# Mutating a minibinder against a uroporphyrinogen decarboxylase domain protein

The target is a uroporphyrinogen decarboxylase (URO-D) domain-containing protein from Pseudomonadota, and the sequence shown may be just one domain of it. The binder is a 92-residue minibinder. All structures and binding effects here are computed rather than measured, and they could be mistaken.

Target sequence: MSRERLDNFLNRNVTPAKALLTMFEPLAARVGSMEYAEMIAEPAFWGANLAKTGRLLDMDGLMLGMAPEISIDQENFSVAQEAFGRLVQTEQNSLGCMANMAGPLSLALHMFGEDGRVGELKQKTVEMAEAYCKIRPDILLLREGAALGQSPIAMPQRKAYNTLKNMATYYSVPLGIYLENYDPAFLPGLAKLKVPFIFFGADKDGAIPPLDALKNLAEDIDGIGVPLDFDDPEVAREQAEAYLSALPGLNILFTSLKELDRNTDLEATLALVSDLRSIGS

Starting binder sequence: DDDDFDFLFDDDDEEDERYRDDFLDFIRRLRDRDDEDFSERLFRLGKLLAYFLAFKDDDDFSFDLFLRVVKKFNPSDITSLSELRDLLRRNR

This is the structural model for those sequences.
């Protein structure tokens, strides 16, 4: 497993680059022979299980803290921050280390039942972003869902994101959005956020994003994460080839439509990863 | 230089354009002084600017107030968002 592919994906001067990385925290708990709740309560187990699982699956890096509820509670966030710090200290020389936190709109929706009060959270989200950025992740991902993906982008949303971009840039940490549960009609507005990396999960109906929407976005970002159906290797390969054909000048990271859960077939998944890496050889 | 801070300012916001010009003028004046720690001061000012942008609308702080505070107080002595916010409130 090599961090070089992730480094090339994040580097604007090495284009086009390809990387492969999925969410697999529940699977990591299985690999470590423990429950998910047990793993995420113990910083040392959390990091070690992620690293072991990422190596077993030949992933280009590790995503920690993907569950949105981790950002909401200060004690849970503190545990995740410690776990990520340990992960960076032990693994970052050989694996990409990606930190995650709730994006400002999703945090507002969760805390207030609506996203209109996003301005009241700017201090909290900046402080959370700084806490991760001090650890120097390879990228900080802001996880967003319907609150961002099914609404027009207005000035309050842009201002919240500008503040987070400034904090990440101060620490030389690339900033990205991990977006799920979006309506494709709202994707063109994402360019207004001026975030260099956007990772897509499943849309509001469980589908991959439309290629035309991704092509329109390509000129405004440095790299894109695109989801594949890991449950169907032939479909996943076809999807990967379609993304590469549609986005020839853009750095691409392949990810999964769904987080890899405890029932994931490790051997089948590694075989798919190997097949995907052979595209264009 | 000028491109180092463009990411802080929204091109579609007239207020941000004015802030950009004022901030760049401030940075140029700092650079023109014979000051060995200019890079370190610029680094810390970037963080304080991020803090300011996080709450300025909530407290209705002006950019002129921000510039006055960072000129008056050593940026190295302002180590948290809360500290900057309190200083701005006290110096209104």
């Amino acid at each position: 497993m090599s961090r070089e592919r992730l480094d090339n994906f994040l580097n604007r001067n090495v284009t086009p680059a390809k990387a492969l990385l999925t969410m697999f925290e529940p699977l990591a708990a299985r690999v470590g022979s423990m429950e998910y709740a047990e793993m995420i309560a113990e910083p040392a187990f959390w990091g070690a299980n992620l690293a072991k699982t990422g190596r077993l699956l030949d992933m280009d890096g590790l995503m920690l803290g993907m569950a949105p509820e981790i950002s909401i509670d200060q004690e849970n966030f503190s545990v995740a921050q410690e776990a990520f710090g340990r992960l960076v200290q032990t693994e970052q020389n050989s694996l990409g280390c990606m930190a995650n936190m709730a994006g400002p709109l999703s945090l507002a929706l969760h805390m207030f039942g609506e996203d209109g009060r996003v301005g009241e959270l700017k201090q909290k989200t900046v402080e959370m972003a700084e806490a991760y950025c001090k650890i120097r992740p390879d990228i900080l991902l802001l996880r967003e869902g319907a609150a961002l993906g099914q609404s027009p982008i207005a000035m309050p949303q842009r201002k919240a994101y500008n503040t987070l971009k400034n904090m990440a840039t101060y620490y030389s940490v690339p900033l990205g959005i991990y977006l799920e549960n979006y309506d494709p009609a709202f994707l063109p507005g994402l360019a207004k956020l001026k975030v260099p990396f956007i990772f897509f999960g499943a849309d509001k109906d469980g589908a991959i994003p439309p290629l035309d929407a991704l092509k329109n976005l390509a000129e405004d970002i440095d790299g894109i994460g695109v989801p594949l159906d890991f449950d169907d290797p032939e479909v996943a390969r076809e999807q990967a080839e379609a993304y590469l054909s549609a986005l020839p000048g853009l750095n691409i990271l392949f990810t999964s439509l769904k987080e890899l859960d405890r029932n994931t077939d490790l051997e089948a998944t590694l075989a798919l990863v190997s097949d995907l890496r052979s595209i264009g050889s | 230089d000028d491109d180092d801070f463009d990411f802080l300012f929204d091109d579609d916001d007239e207020e941000d354009e004015r802030y950009r010009d004022d901030f760049l003028d401030f940075i140029r004046r700092l650079r023109d002084r014979d000051d060995e720690d200019f890079s370190e001061r610029l680094f810390r000012l970037g963080k304080l600017l991020a803090y300011f942008l996080a709450f300025k609308d909530d407290d209705d702080f002006s950019f002129d107030l921000f510039l006055r505070v960072v000129k008056k107080f050593n940026p190295s002595d302002i180590t948290s968002l809360s500290e900057l916010r309190d200083l701005l409130r006290r110096n209104r």

The site lies mainly on two helical stretches of the target, Gly119 to Glu130 and Met155 to Tyr171, which mix charged and polar side chains with nonpolar and aromatic ones. The starting binder meets them with an acidic N-terminal loop, helix 2 and part of helix 4. Every mutation is made in the binder, and each variant is built on the running best and compared with it.

## Variant 1: p.Leu8Gln

The predicted affinity conferred by p.Leu8Gln roughly equals that of the running best, so the starting design stays. Leu8, in the binder's loop, rests against the target's Asn166. Glutamine keeps that contact and adds a backbone hydrogen bond to the same residue. Elsewhere, binder Asp13 moves against target Lys159, while binder Phe7 loses target Thr169. The gains and the loss may simply cancel.

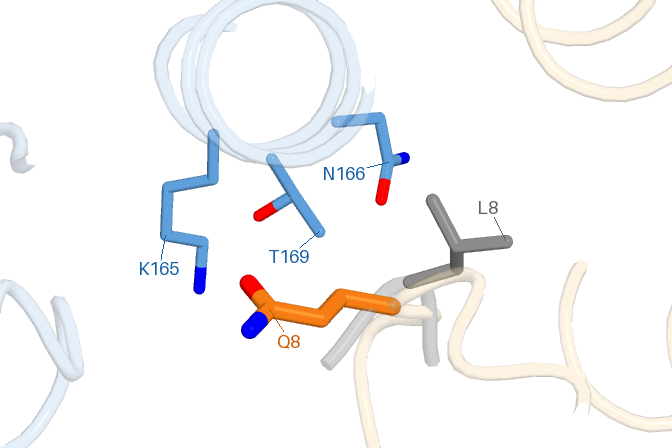
The p.Leu8Gln mutation near target Lys165, Asn166 and Thr169, with the old side chain gray, the new one orange and target residues blue. Dashes in these pictures mark polar contacts in a single prediction; the text goes by what most predictions agree on, which may be fewer bonds.

## Variant 2: p.Arg44Leu and p.Tyr51Arg

Under p.Arg44Leu and p.Tyr51Arg, both in helix 2, predicted binding is worse. Arg44 only grazes the target's Tyr170, whereas Tyr51 hydrogen-bonds to the target's Glu130 and lies against both it and Met167. Arginine could in principle pair with a glutamate, but it lacks tyrosine's broad ring. The variant cannot be placed reliably on the target, so its contacts are unknown, and neither mutation can be singled out.

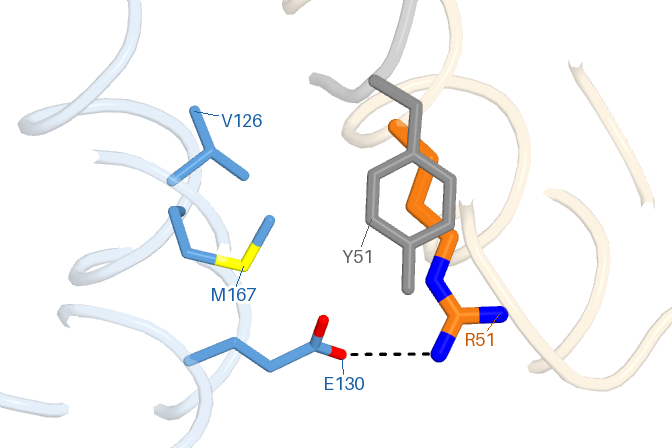
The p.Tyr51Arg mutation with target Val126, Glu130 and Met167.

## Variant 3: p.Phe43His

Taken alone, the p.Phe43His variant is predicted to bind about as tightly as the running best, and it is not kept. Phe43, in helix 2, leans on the target's Tyr170. Histidine offers a smaller, more polar ring that might do the same, although the modelled complex is too uncertain to show this.

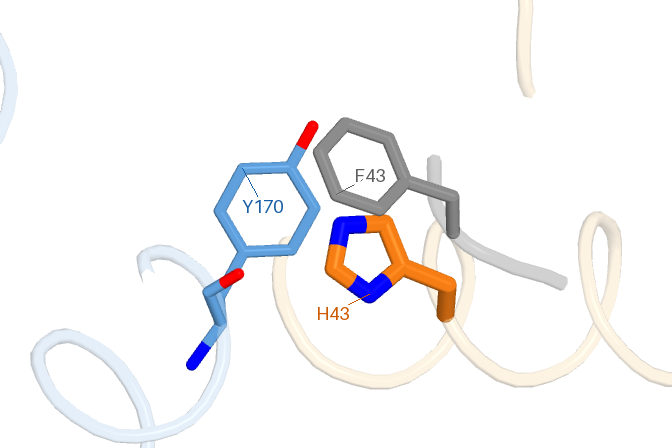
The p.Phe43His mutation beside target Tyr170.

## Variant 4: p.Phe43Tyr and p.Tyr51Met

If p.Phe43Tyr and p.Tyr51Met are made, binding is expected to be poorer. The first adds a hydroxyl to the ring facing the target's Tyr170. The second removes both a ring and the hydroxyl able to bond with the target's Glu130. That loss is a plausible cause, but the mutations come together and no dependable pose emerges.

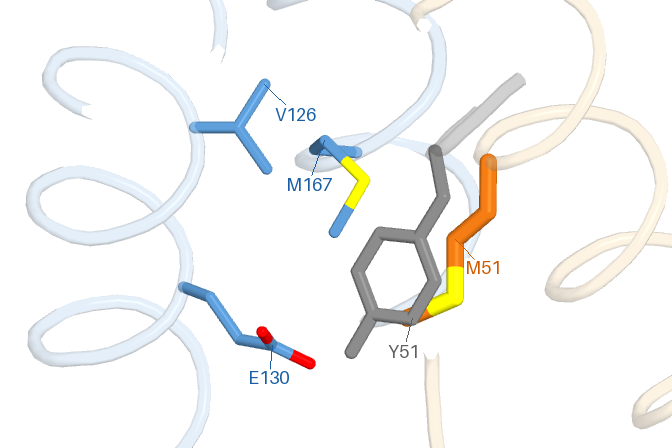
The p.Tyr51Met mutation with target Val126, Glu130 and Met167.

## Variant 5: p.Asp12Gln and p.Phe43Ile

For the variant with p.Asp12Gln and p.Phe43Ile, the computed affinity holds steady, leaving the running best unchanged. Glutamine removes the charge that lets loop residue Asp12 form a salt bridge with the target's Arg158, and isoleucine replaces the ring beside the target's Tyr170. The new contacts are unresolved, but neither the charge nor the ring appears essential here.

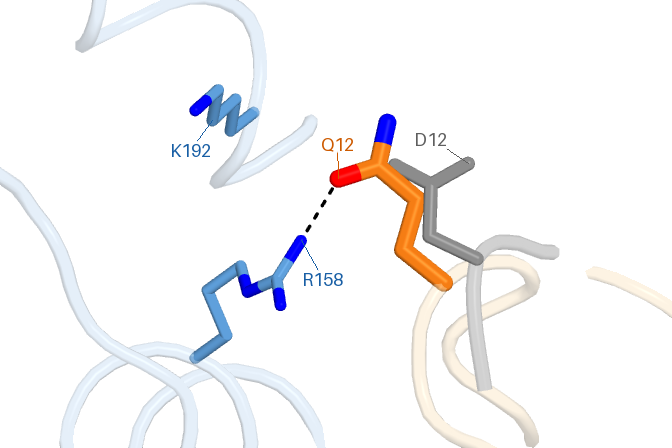
The p.Asp12Gln mutation near target Arg158 and Lys192.

## Variant 6: p.Asp12Thr and p.Asp16Asn

The modelled affinity conferred by p.Asp12Thr and p.Asp16Asn trails that of the running best. Both remove a negative charge, one from a partner of the target's Arg158 and one from a helix 1 residue that brushes the target's Asn162. The pose is uncertain. Since variant 5 tolerates a neutral residue 12, losing that salt bridge is unlikely to be the whole explanation.

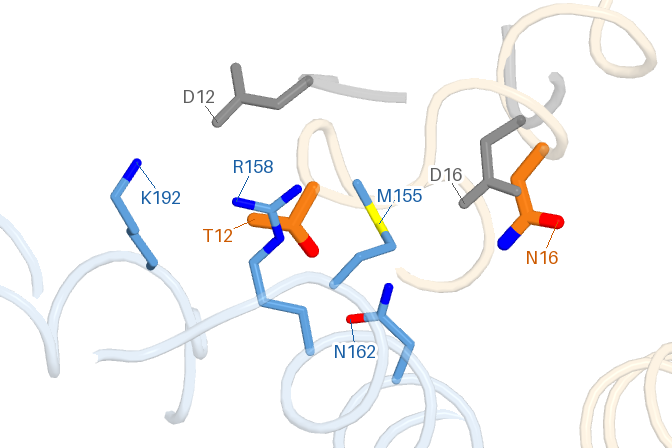
The p.Asp12Thr and p.Asp16Asn mutations, laid onto the earlier design's pose, with target Met155, Arg158, Asn162 and Lys192.

## Variant 7: p.Phe7His and p.Ala54Leu

Under p.Phe7His and p.Ala54Leu, binding is computed to be worse. Phe7, in the loop, lies against the target's Asn166 and Thr169, and histidine makes it more polar. Ala54, in helix 2, sits close to the target's Lys122 and Val126, where leucine may not fit. Without a trustworthy pose, either could be responsible.

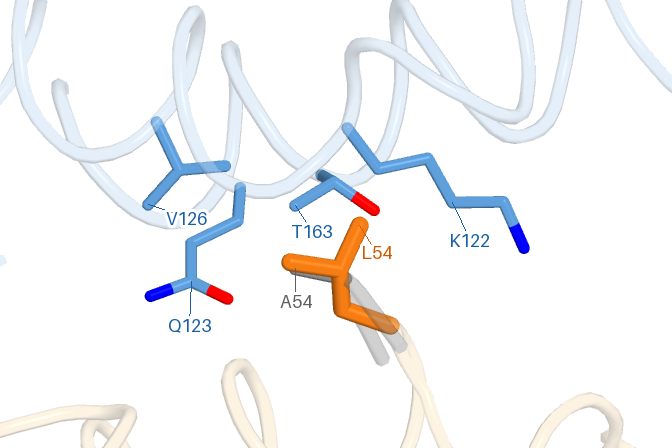
The p.Ala54Leu mutation among target Lys122, Gln123, Val126 and Thr163.

## Variant 8: p.Lys47Tyr and p.Asp58Asn

The variant combining p.Lys47Tyr and p.Asp58Asn is predicted to bind less tightly than the running best. In helix 2, Lys47 forms a salt bridge with the target's Glu130 and lies along its Tyr170, while Asp58 only skims its Gly119. Tyrosine cannot supply the positive charge, which may matter, but the pair is not separated and the binding geometry is unclear.

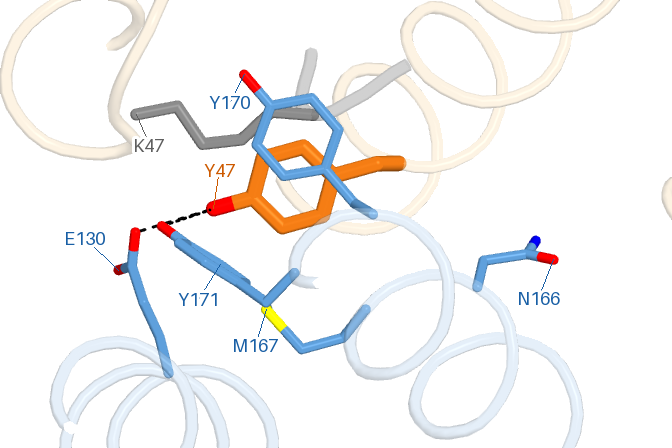
The p.Lys47Tyr mutation with target Glu130, Asn166, Met167, Tyr170 and Tyr171.

## Variant 9: p.Asp16Thr and p.Leu49Ile

If p.Asp16Thr and p.Leu49Ile are made, predicted binding is poorer. Both residues are marginal to the interface, with Asp16 near the target's Asn162 and Leu49, in helix 2, near its Asn166. These faint contacts do not explain the result, and no reliable pose is found. Both replacements are beta-branched, which could unsettle the binder's helices.

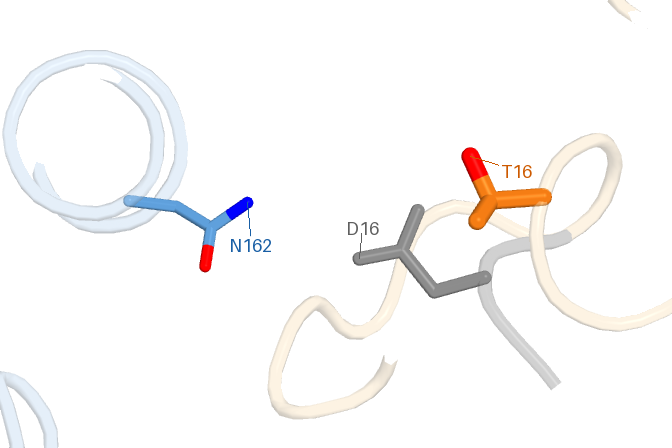
The p.Asp16Thr mutation near target Asn162.

## Variant 10: p.Arg44Glu and p.Ala54Phe

For the variant with p.Arg44Glu and p.Ala54Phe, the predicted affinity declines. One reverses a charge at the fringe of the target's Tyr170, and the other puts a large ring where a methyl group meets the target's Lys122 and Val126. Placement is again uncertain. Together with variant 7, this suggests limited room at position 54, though neither variant isolates it.

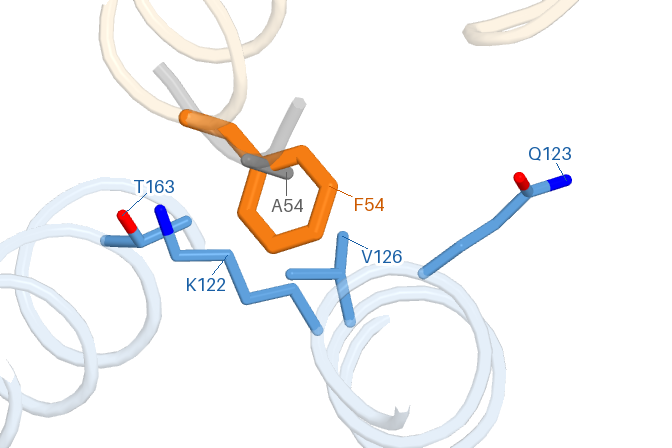
The p.Ala54Phe mutation among target Lys122, Gln123, Val126 and Thr163.

## Variant 11: p.Ala50Ile

The predicted affinity conferred by p.Ala50Ile far exceeds that of the running best, and the mutation is carried forward. Ala50, in helix 2, reaches only the target's Asn166. Isoleucine keeps that contact and extends to Met167 and Tyr170, probably filling a hydrophobic space that alanine leaves open. Hydrogen bonds also appear from binder Asp10 to target Asn162 and from binder Lys47 to target Tyr171, as though the interface settles more snugly.

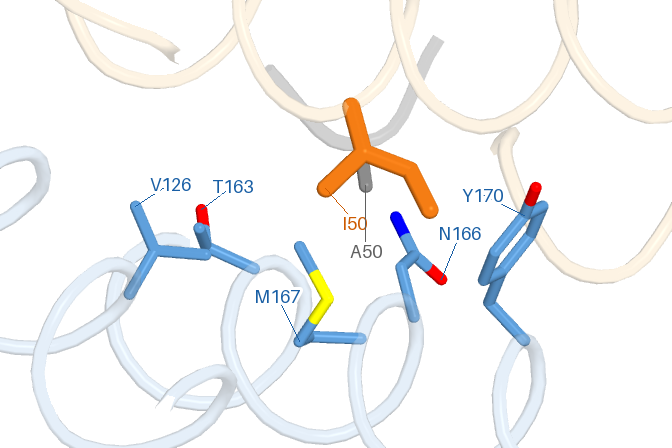
The p.Ala50Ile mutation among target Val126, Thr163, Asn166, Met167 and Tyr170.

## Variant 12: p.Gly46Glu and p.Leu81Pro

Under p.Gly46Glu and p.Leu81Pro, modelled binding is better, and both join the running best. Gly46, in helix 2, has no stable target contact at this stage, whereas glutamate lies against the target's Tyr170 and generally suits a helix better. In helix 4, proline keeps leucine's contacts with the target's Gln123 and Glu127, and neighboring binder Ser82 gains a hydrogen bond to Gln123. Either mutation, or both, could supply the gain.

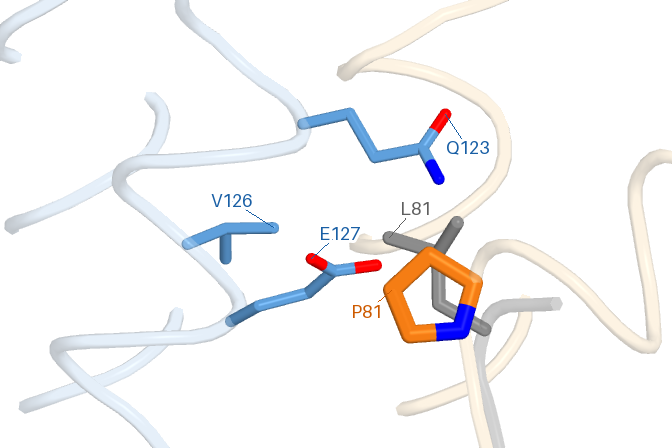
The p.Leu81Pro mutation with target Gln123, Val126 and Glu127.

## Variant 13: p.Leu8Thr and p.Leu53Tyr

The variant combining p.Leu8Thr and p.Leu53Tyr is predicted to bind more tightly than the running best and replaces it. Thr8 trades leucine's contact with the target's Asn166 for backbone hydrogen bonds to Asn162 and Asn166, a reasonable match for this polar patch. Tyr53, in helix 2, keeps leucine's backbone hydrogen bond to the target's Lys122. Binder Ala54 now nestles against target Gln123, and their backbones hydrogen-bond.

There are apparent costs: binder Phe7, Asp10 and Asp12 lose their links to target Thr169, Asn162 and Arg158, respectively, and binder Lys56 approaches the like charge of target Lys159. The net gain belongs to the pair.

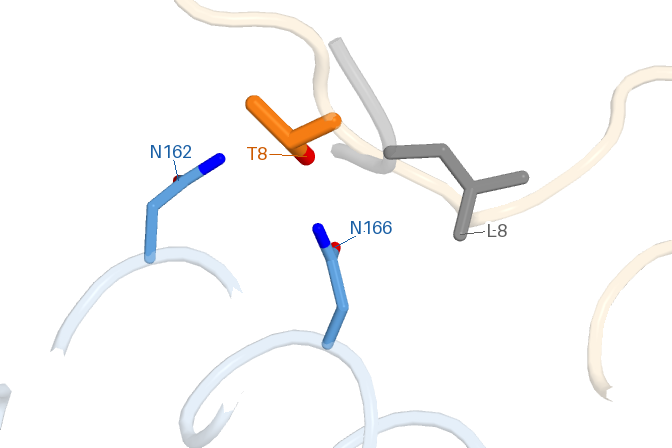
The p.Leu8Thr mutation with target Asn162 and Asn166.

## Variant 14: p.Lys47Arg

If p.Lys47Arg is made, predicted binding is comparable, so lysine stays. Arginine preserves the salt bridge to the target's Glu130, the contact with Tyr170 and the hydrogen bond to Tyr171, while coming near the target's positively charged Lys134. Either long, basic side chain seems to serve.

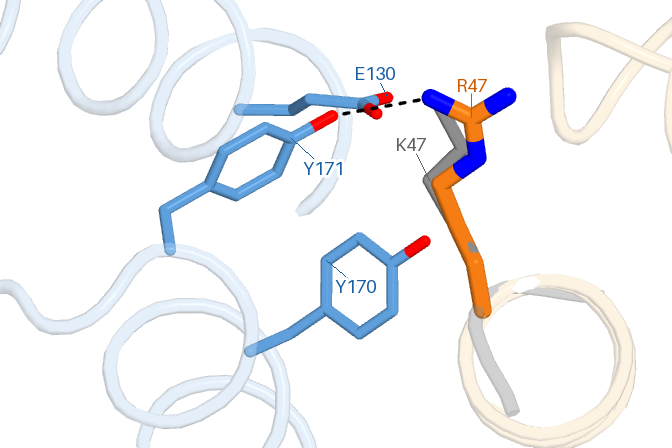
The p.Lys47Arg mutation with target Glu130, Tyr170 and Tyr171.

## Variant 15: p.Asp16Gln

For the p.Asp16Gln variant, the computed affinity declines. Asp16 has no persistent target contact in the running best, and glutamine only grazes the target's Lys159. Binder Asp12 regains its salt bridge with target Arg158 and binder Lys56 moves clear of Lys159, but binder Asp57 loses a salt bridge with target Lys122. These mixed changes give no clear explanation. Every variant that replaces Asp16 fares worse, so it may support the binder's fold or attract this basic region from a distance.

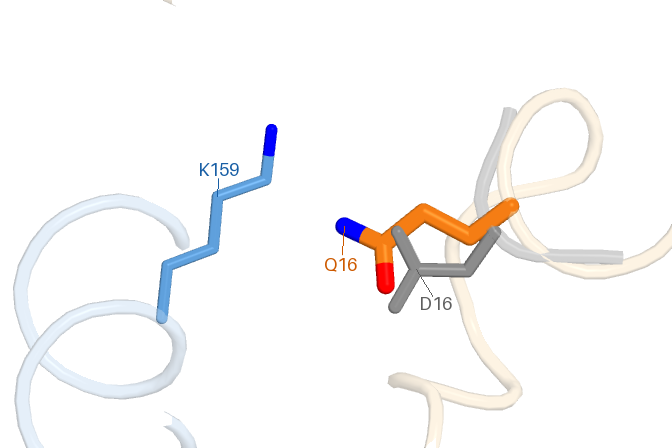
The p.Asp16Gln mutation near target Lys159.

## Variant 16: p.Phe43His

The predicted affinity conferred by p.Phe43His, now on the updated design, about equals that of the running best, and phenylalanine stays. Histidine retains the contact and backbone hydrogen bond with the target's Tyr170 and adds a further hydrogen bond to it. A polar group must shed water to make such a bond, which may cancel the benefit.

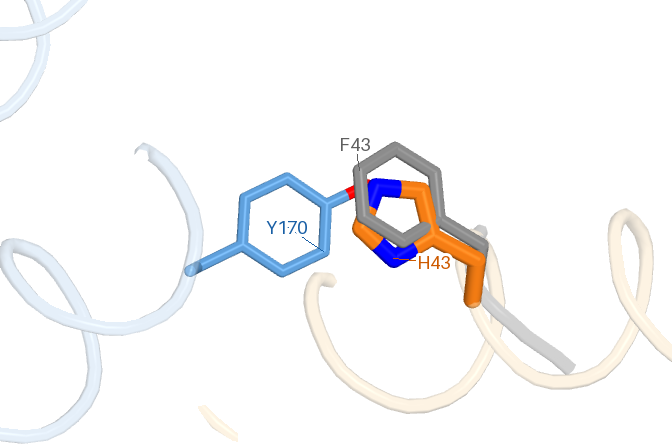
The p.Phe43His mutation beside target Tyr170.

## Variant 17: p.Tyr51Arg

Under p.Tyr51Arg, this time alone, predicted binding is far worse. Tyrosine's hydrogen bond to the target's Glu130 and its contact with Met167 vanish, and arginine scarcely reaches Glu130 despite their opposite charges. Binder Ala54 and Pro81 stop resting against target Gln123, and binder Phe43 loses its backbone bond to target Tyr170. New contacts from binder Asp6 to target Thr169 and binder Asp12 to target Arg158 do not compensate. The tyrosine probably helps seat all of helix 2.

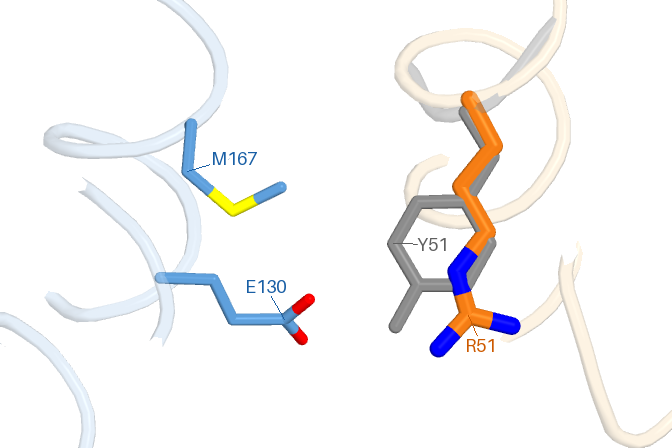
The p.Tyr51Arg mutation with target Glu130 and Met167.

## What the target wants from a binder

The overall best is variant 13, which carries p.Leu8Thr, p.Gly46Glu, p.Ala50Ile, p.Leu53Tyr and p.Leu81Pro. It is predicted to bind far better than the starting design, and its interface is modelled with confidence.

Final binder sequence: DDDDFDFTFDDDDEEDERYRDDFLDFIRRLRDRDDEDFSERLFRLEKLLIYFYAFKDDDDFSFDLFLRVVKKFNPSDITSPSELRDLLRRNR

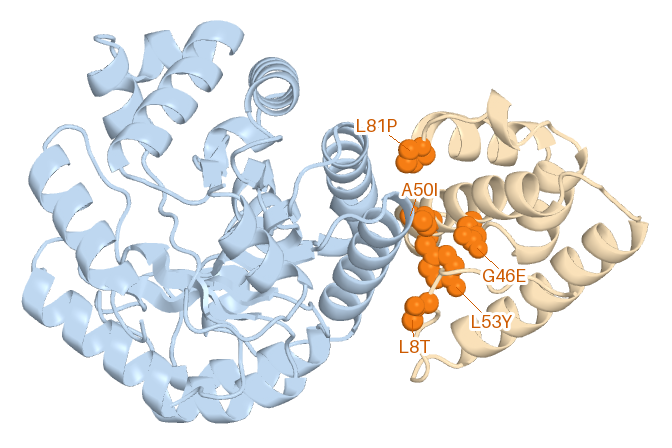
The whole final complex, with the target pale blue, the binder pale orange and side chains that differ from the start as orange spheres.

The predictions favor an interface centered on the binder's helix 2. The clearest preferences are a branched hydrophobic residue, isoleucine, at position 50 against the target's Asn166, Met167 and Tyr170, and tyrosine at 51 against its Glu130 and Met167. Lysine or arginine at 47 suits the target's Glu130 and Tyr171, and a small residue at 54 appears to suit its Gln123 and Val126. Position 43 accepts either phenylalanine or histidine.

Around this core, the predictions favor Glu46 with Pro81 and Thr8 with Tyr53, each supported only as a pair. The binder's Asp10, Asp13 and Asp57 meet the target's Arg158, Lys159 and Lys122, respectively, while its Ser82 and Arg85 hydrogen-bond to the target's Gln123.

The predictions argue against replacing the binder's Tyr51 or Asp16 and, more tentatively, against bulk at 54 or losing the positive charge at 47. They also caution that an extra hydrogen bond need not help, since the largest computed gain comes from enlarging one well-placed nonpolar side chain.